Student: An arginine juts from a helix of our target, an HxlR family transcriptional regulator from Trichococcus, with more arginines beside it and a proline-rich loop across the site.

The target sequence is: MIQYQEKEFYNTKDLALSVVGGRWKIAIIWSLLHNGTLRLSEFNKILPDINQRMLIRQLRELERDLIIARTVYPVVPPKVEYHLTDIGKELAPVVQSICDWGDQYLKVITEE

The starting minibinder, 63 residues long, is: SKEEEMEKALEELKELAKEIAEAGEDLDEAIERIKKALAGYDVKEYADDMVAYALVLIDILQQ

In silico complex, binder last:
């Protein structure tokens, strides 16, 4: 058993799925991989179907799990940007593989 | 001026962040209070950035 963030995980695969799983986390990570940094308002433009409260929750969970971080700039008006951490950037091939498989899977299910 | 209104809004958010952090309000309550406070100012163009900023302040104060 692996213990992390008041949760128990059977193995590292279970842990990994808990970190990247769910409806929005892969999409958020993908957006950061391709844009570098994003502000909260910029996420809303890229992912228009997520409401802001849910987006903030997803971002907070990804930050808690050390996948992303925030940078606050000392300017007025305030500027807060999100970016992938080093371990978060290591998800690039994982996210790409999920997307590639999804594209192929879509062809299979729509050919019939 | 817009700059003065922005500074007033930021000062209110700083005070609000202290209240939220001290009270231990959950994320949904925090977001609702922040957005309600910002609605009183003409800062619509920057509202999302200001929400993000206020949440940073709350997290810092809770450390």
């Amino acid at each position: 058993m692996i213990q992390y963030q008041e949760k128990e995980f059977y193995n590292t695969k279970d842990l990994a799925l808990s970190v990247v799983g769910g409806r929005w986390k892969i999409a958020i990570i993908w957006s950061l991989l391709h844009n570098g940094t994003l502000r909260l308002s910029e996420f809303n433009k890229i992912l228009p179907d997520i409401n802001q409260r849910m987006l903030i929750r997803q971002l907070r969970e990804l930050e808690r799990d050390l996948i992303i971080a925030r940078t606050v700039y000392p300017v007025v008006p305030p500027k807060v940007e999100y970016h992938l951490t080093d371990i978060g950037k290591e998800l690039a091939p994982v996210v790409q593989s999920i997307c590639d498989w999804g594209d192929q899977y879509l062809k299979v299910i729509t050919e019939e | 001026s817009k700059e003065e209104e922005m500074e007033k809004a930021l000062e209110e958010l700083k005070e609000l962040a202290k209240e939220i952090a001290e009270a231990g309000e959950d994320l949904d309550e925090a977001i609702e209070r922040i957005k309600k406070a910002l609605a009183g100012y003409d800062v619509k163009e920057y509202a999302d950035d200001m929400v993000a900023y206020a949440l940073v302040l709350i997290d810092i104060l809770q450390q």

How should I read what happens when we change it?

Tutor: Every structure and every effect on binding here comes from a computational prediction, with nothing measured. Each candidate is compared with the baseline, the best design up to that point.

Student: The first candidate is E32V/L55M. The binder's Glu32 only grazes that arginine, the target's Arg53, while its Leu55 rests against the target's Ile56. What happens?

Tutor: The pair is predicted to be neutral, so the baseline stays. Val32 has no lasting contact, and Met55 leans on the target's Arg60 instead. Glu32 probably has little to lose, and methionine may be a fair hydrophobic substitute for leucine.

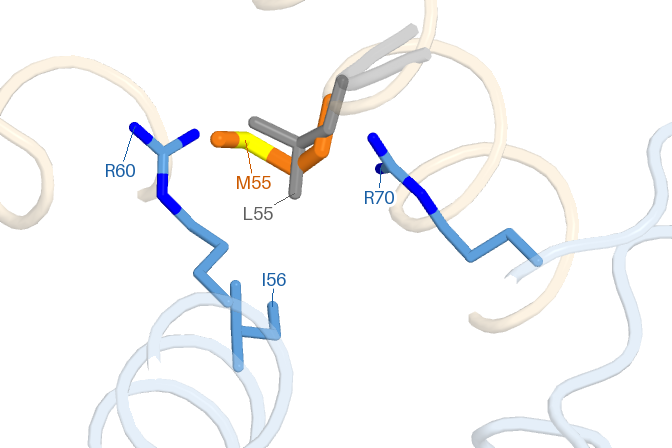
L55M, with the old side chain in gray, the new one in orange, and target residues Ile56, Arg60 and Arg70 in blue. Here and below, any dashes link polar atoms that lie close in one sampled model; a bond that most other predictions lack is treated as absent in the text.

Student: What about E32D/D49N/Y53K/L55M? It also changes the binder's Asp49, salt-bridged to target Arg39, and Tyr53, which lies on target Val72 and Pro78.

Tutor: It comes out far behind in the prediction. No reliable binding arrangement emerges, so there are no new contacts to interpret. Removing an acid and putting lysine on a hydrophobic patch are plausible causes, but the swaps cannot be separated.

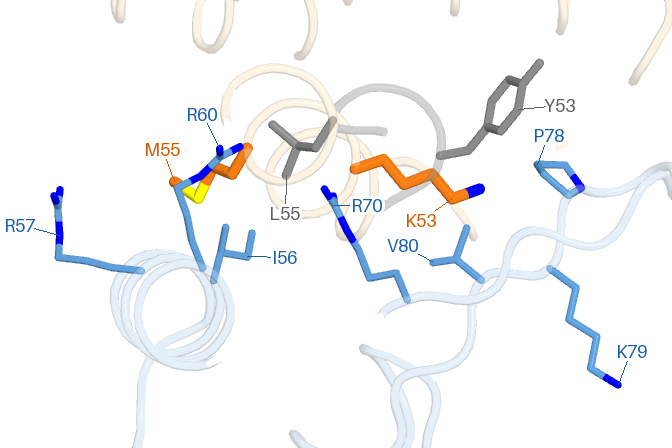
L55M and Y53K laid onto the earlier design's pose, near target residues including Ile56, Arg60, Pro78 and Val80.

Student: Next is L10I/E32D. Leu10, in the binder's first helix, touches Val76 and Pro78 in the target's loop, and Glu32 again just brushes target Arg53.

Tutor: This is expected to enhance affinity, and both swaps enter the baseline. Ile10 keeps the same partners. Asp32 forms a salt bridge with Arg53, and the binder's Asp28 gains a backbone hydrogen bond to that arginine. The shorter acid seems to position its charge better, though Ile10 may contribute too.

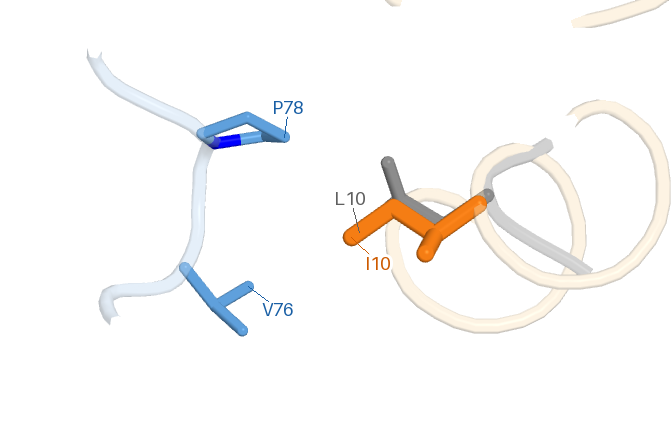
L10I beside the target's Val76 and Pro78.

Student: And I10V, which shortens the isoleucine lying on the target's Val76 and Pro78?

Tutor: The modelled interaction is about unchanged, and Ile10 stays. Val10 reaches only Pro78, but the binder's Met6 now touches Val76, perhaps making up the difference.

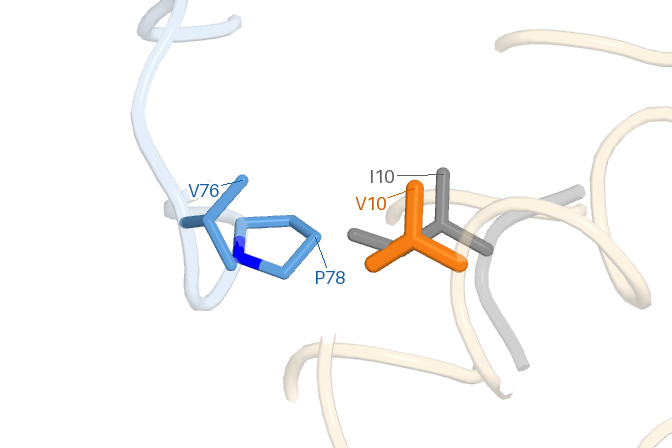
I10V with the target's Val76 and Pro78.

Student: Asp59, in the binder's third helix, forms salt bridges with target Arg60 and Arg70, close to the like charge of target Glu63. What does D59E do?

Tutor: It is expected to reduce affinity, so Asp59 remains. Glu59 has the same salt bridges and the same acidic neighbor, while the binder's Val56 loses contact with target Val80. The longer side chain may nudge the helix away from a snug fit. Conserving charge does not necessarily conserve geometry.

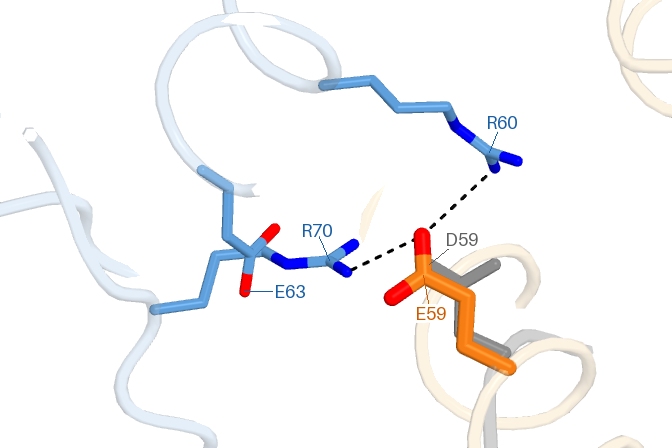
D59E among the target's Arg60, Glu63 and Arg70.

Student: Tyr46 sits in a binder loop, against target Pro77. How does Y46F fare?

Tutor: It comes out level in the prediction and is not adopted. Phe46 still lies on Pro77, and binder Met6 picks up target Val76. Aromatic rings stack well against proline, and the hydroxyl appears dispensable here.

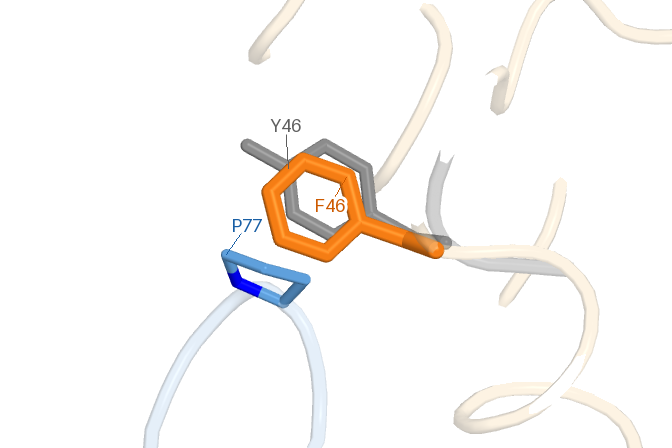
Y46F next to the target's Pro77.

Student: Consider D32L/K35G/D48E/D49Q. On the binder, Asp32 pairs with target Arg53 and Asp49 with target Arg39. Lys35 and Asp48 hydrogen-bond to target Gln52, and Asp48 also touches target Ser41.

Tutor: The combination is predicted to be strongly deleterious and is dropped. The binder cannot be placed with confidence, so any explanation is tentative. Acids that paired with arginines are gone, and glycine may also loosen the second helix.

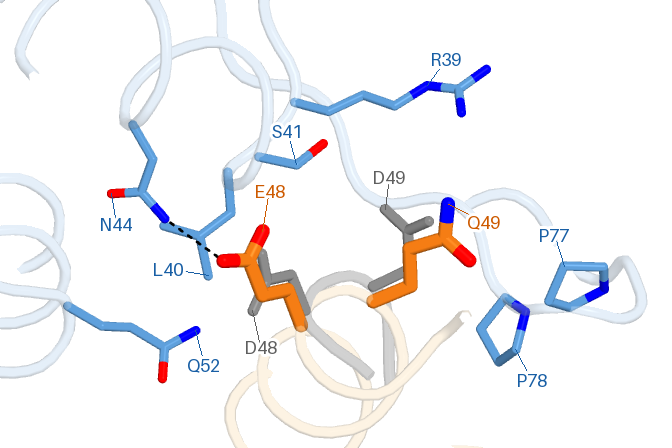
D48E and D49Q, with target residues including Arg39, Ser41 and Gln52.

Student: What of L27S/Y53T? The binder's Leu27, in the second helix, nestles among target Ile56, Arg57 and Arg60, and its Tyr53 covers target Val72 and Pro78.

Tutor: The modelled interaction gets much weaker, and the baseline holds. Ser27 hydrogen-bonds to Arg60, while Thr53 retains only Pro78. Both swaps shrink a large side chain, and the new bond probably cannot repay the lost hydrophobic burial. Even arginine offers a nonpolar stem for a leucine to lean on.

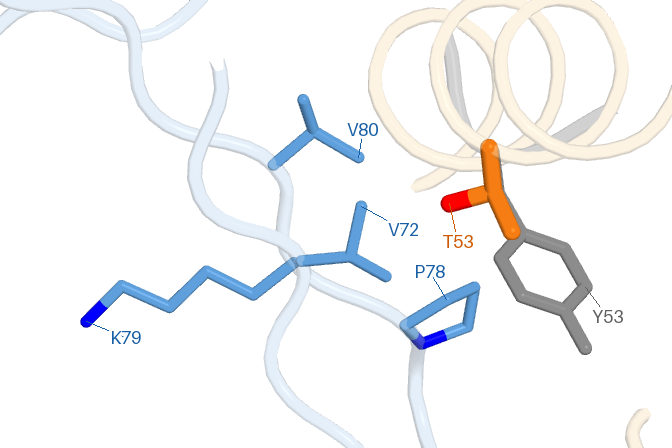
Y53T near the target's Val72, Pro78, Lys79 and Val80.

Student: Then L55I/D59N, where binder Leu55 meets target Ile56 and binder Asp59 bridges target Arg60 and Arg70?

Tutor: That is expected to reduce affinity sharply, so neither swap is kept. Ile55 still meets Ile56, but Asn59 loses the salt bridges and only skims Arg70. The missing charge is the likelier cause, although a beta-branched isoleucine in the helix could add to the cost.

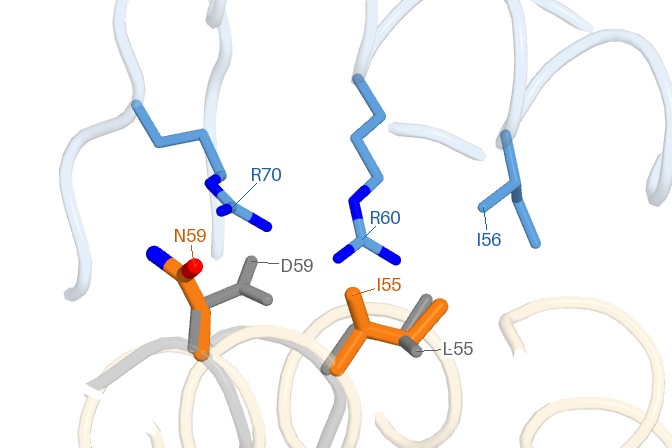
L55I and D59N with the target's Ile56, Arg60 and Arg70.

Student: How about D28Q/D32Y? The binder's Asp28 has salt bridges to target Arg53 and Arg57, plus the backbone hydrogen bond to Arg53, which also pairs with binder Asp32.

Tutor: This candidate falls behind in the prediction and is set aside. Gln28 merely rests against Arg53, and Tyr32 finds no stable partner. That suggests this positive stretch of the target prefers negative charge opposite it.

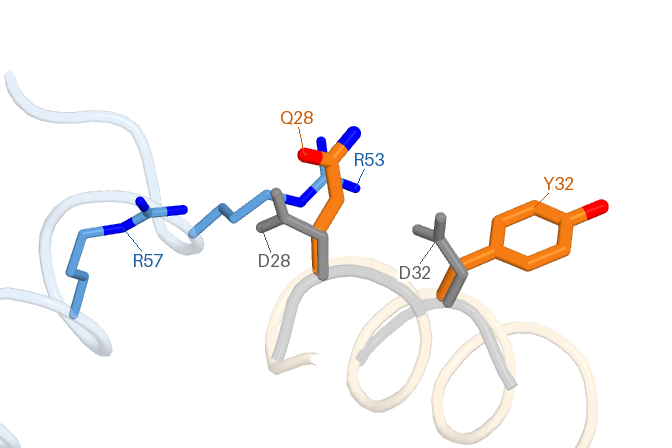
D28Q and D32Y with the target's Arg53 and Arg57.

Student: Now L27F/Y46D/L55A/V56Q. Binder Leu27 touches target Ile56, Arg57 and Arg60, Tyr46 touches target Pro77, and Leu55 touches target Ile56. The binder's Val56 sits against target Arg70, Val72 and Val80.

Tutor: Together they are predicted to be highly deleterious, leaving the baseline as it is. Phe27 and Asp46 keep the old partners, but Ala55 hardly reaches Ile56 and Arg70, and Gln56 loses Val80. Binder Asp28 also loses its backbone hydrogen bond to target Arg53. Thinner packing and polar groups on nonpolar surfaces may share the blame.

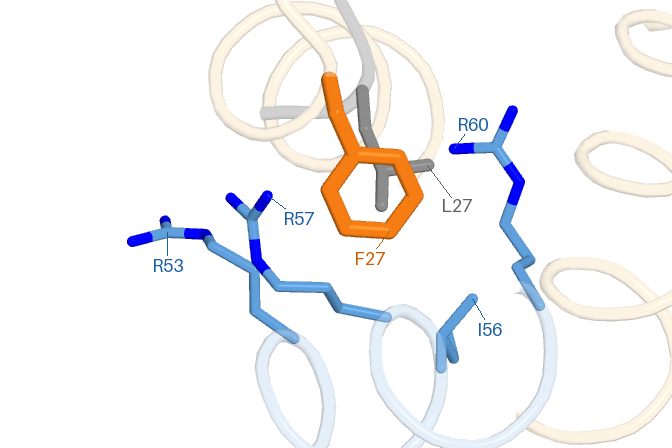
L27F among the target's Arg53, Ile56, Arg57 and Arg60.

Student: What does I10F do, replacing the isoleucine on target Val76 and Pro78 with a ring?

Tutor: The modelled interaction weakens, so Ile10 is retained. Phe10 touches only Pro78, and the binder's Met50 loses its own contact with that proline. Since valine is tolerated, the trouble is probably bulk that disturbs neighboring packing.

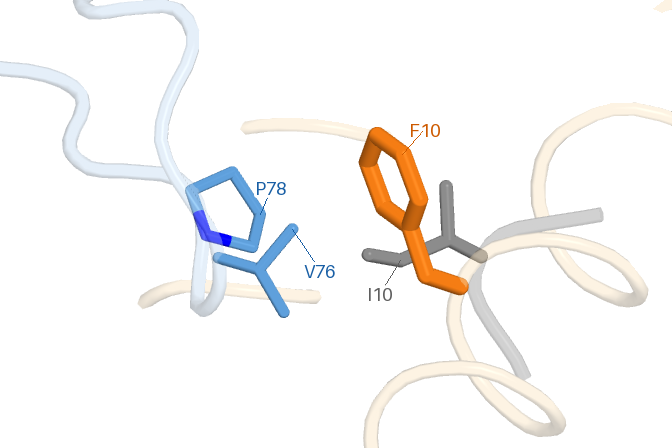
I10F beside the target's Val76 and Pro78.

Student: Val51, in the binder's third helix, makes only glancing contact with target Ile56. What about V51A?

Tutor: It is predicted to be deleterious, and Val51 stays. Ala51 has no persistent target contact, and binder Met50 again comes off target Pro78. So faint an original contact explains little, but valine may help hold the binder's helices in place.

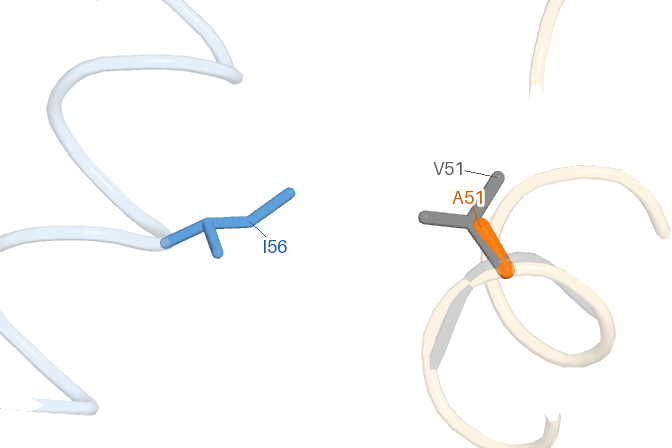
V51A with the target's Ile56.

Student: And V56A, in the same helix, where the binder's valine touches target Arg70, Val72 and Val80?

Tutor: It comes out ahead in the prediction and joins the baseline. Ala56 touches only Arg70, but binder Asp59 now packs against that arginine as well as pairing with it. A smaller side chain may let the charged partners settle together, outweighing the contacts given up.

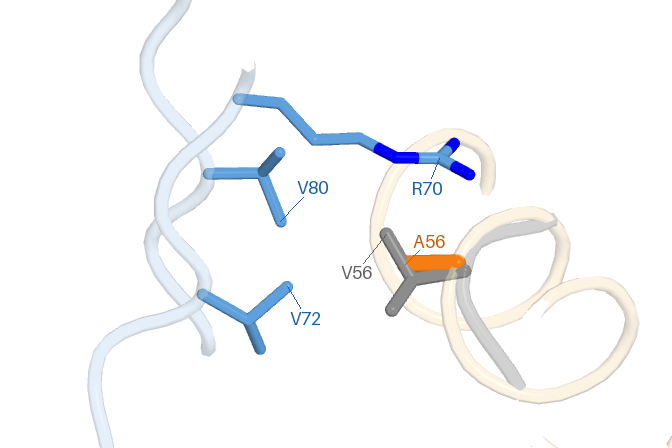
V56A near the target's Arg70, Val72 and Val80.

Student: Next comes Y46K/A52E. Binder Tyr46 lies on target Pro77, and binder Ala52 tucks against target Leu40 and Val80.

Tutor: A large loss of affinity is expected, so the baseline stands. Lys46 still touches Pro77 but brings positive charge near target Arg39. Glu52 keeps alanine's partners and adds packing and a hydrogen bond with target Tyr82. Elsewhere, binder Asp48 gains Leu40, while binder Asp59 stops packing against target Arg70. Charge repulsion and a partly buried acid could each be costly.

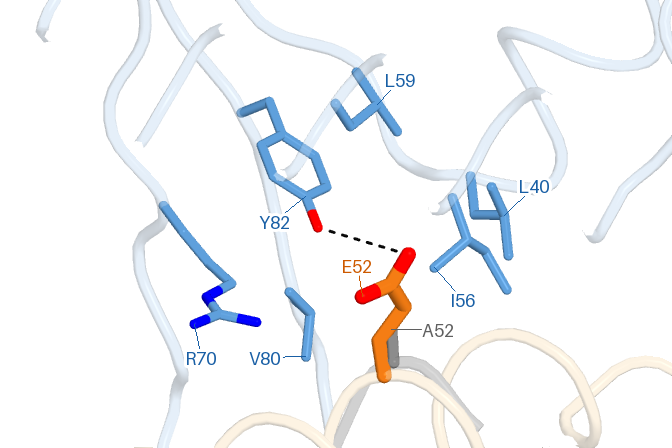
A52E with target residues including Leu40, Val80 and Tyr82.

Student: What about A52E/A56L? Again the binder's Ala52 starts against target Leu40 and Val80, and its Ala56 against target Arg70.

Tutor: The prediction puts it far behind, and it is discarded. Glu52 makes the same contacts as before, binder Asp48 again gains Leu40, and Leu56 reaches target Arg70 and Val72. However, the binder's Ile10, Tyr53 and Asp59 lose their packing on target Val76, Val72 and Arg70, respectively. Added bulk may wedge the surfaces apart. Glu52 is a suspect in both candidates, though it never appears alone.

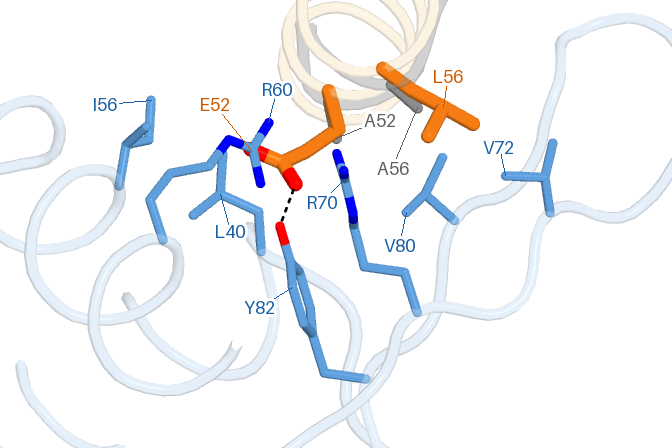
A52E and A56L with target residues including Leu40, Arg70, Val72 and Tyr82.

Student: How does E3R/E12R/D48A/L61V fare? The binder's Glu3, Glu12 and Leu61 have no consistent target contact, while its Asp48 touches target Ser41 and hydrogen-bonds to target Gln52.

Tutor: The modelled interaction gets stronger, and all these swaps are carried forward. Arg3 lies against target Val76 and Ala48 against target Leu40 and Ser41, while Arg12 and Val61 remain without steady partners. Binder Met6 gains Val76, and binder Asp49 now packs against target Arg39 and hydrogen-bonds to the backbone of Ser41. Binder Ala56 loses target Arg70. Alanine at 48 may let Asp49 seat more closely, and fuller coverage of Val76 may help, but no single swap can take the credit.

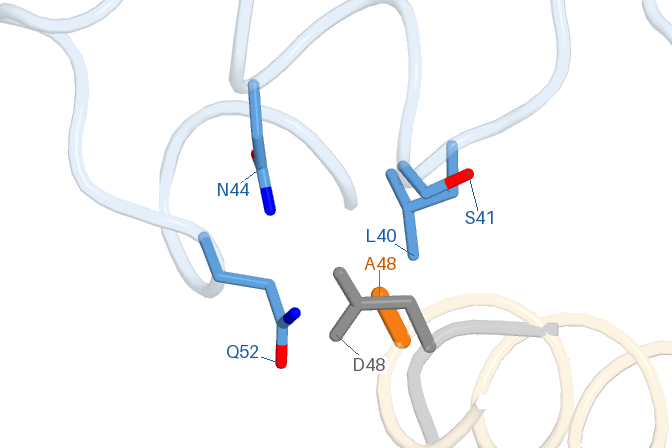
D48A with the target's Leu40, Ser41, Asn44 and Gln52.

Student: Which design is best overall?

Tutor: That one, carrying E3R/L10I/E12R/E32D/D48A/V56A/L61V. It comes out far ahead of the start in the prediction, with a confidently modelled interface.

Its sequence is: SKREEMEKAIERLKELAKEIAEAGEDLDEAIDRIKKALAGYDVKEYAADMVAYALALIDIVQQ

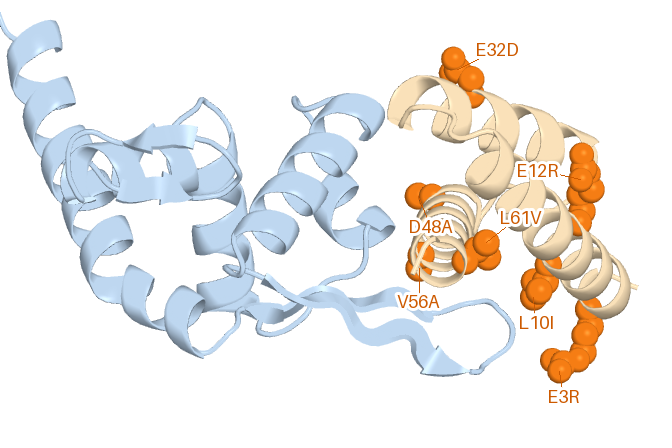
The whole final complex, with the target in pale blue, the binder in pale orange and side chains that differ from the start as orange spheres.

Student: So what does this target want from a binder?

Tutor: The predictions favor aspartates facing its arginines: binder Asp28 and Asp32 at target Arg53, with Asp28 also reaching Arg57, binder Asp49 at target Arg39, and binder Asp59 at target Arg60 and Arg70, where even glutamate does worse.

They also favor hydrophobic cover. The binder's Leu27, Ile31 and Leu55 surround target Ile56, with Val51 as a likely support. Around the target's proline-rich loop, they favor a medium aliphatic residue at binder position 10 and aromatic rings at 46 and 53, alongside Met6 and Met50. Alanine suits binder positions 48, 52 and 56, although only the swap at 56 is seen in isolation.

They argue against a ring at binder position 10 and against trimming Val51. From combined swaps, and so less certainly, they also discourage neutralizing the salt-bridging aspartates, making the hydrophobic contacts small or polar, placing lysine near target Arg39, and crowding the third helix with larger side chains at 52 and 56.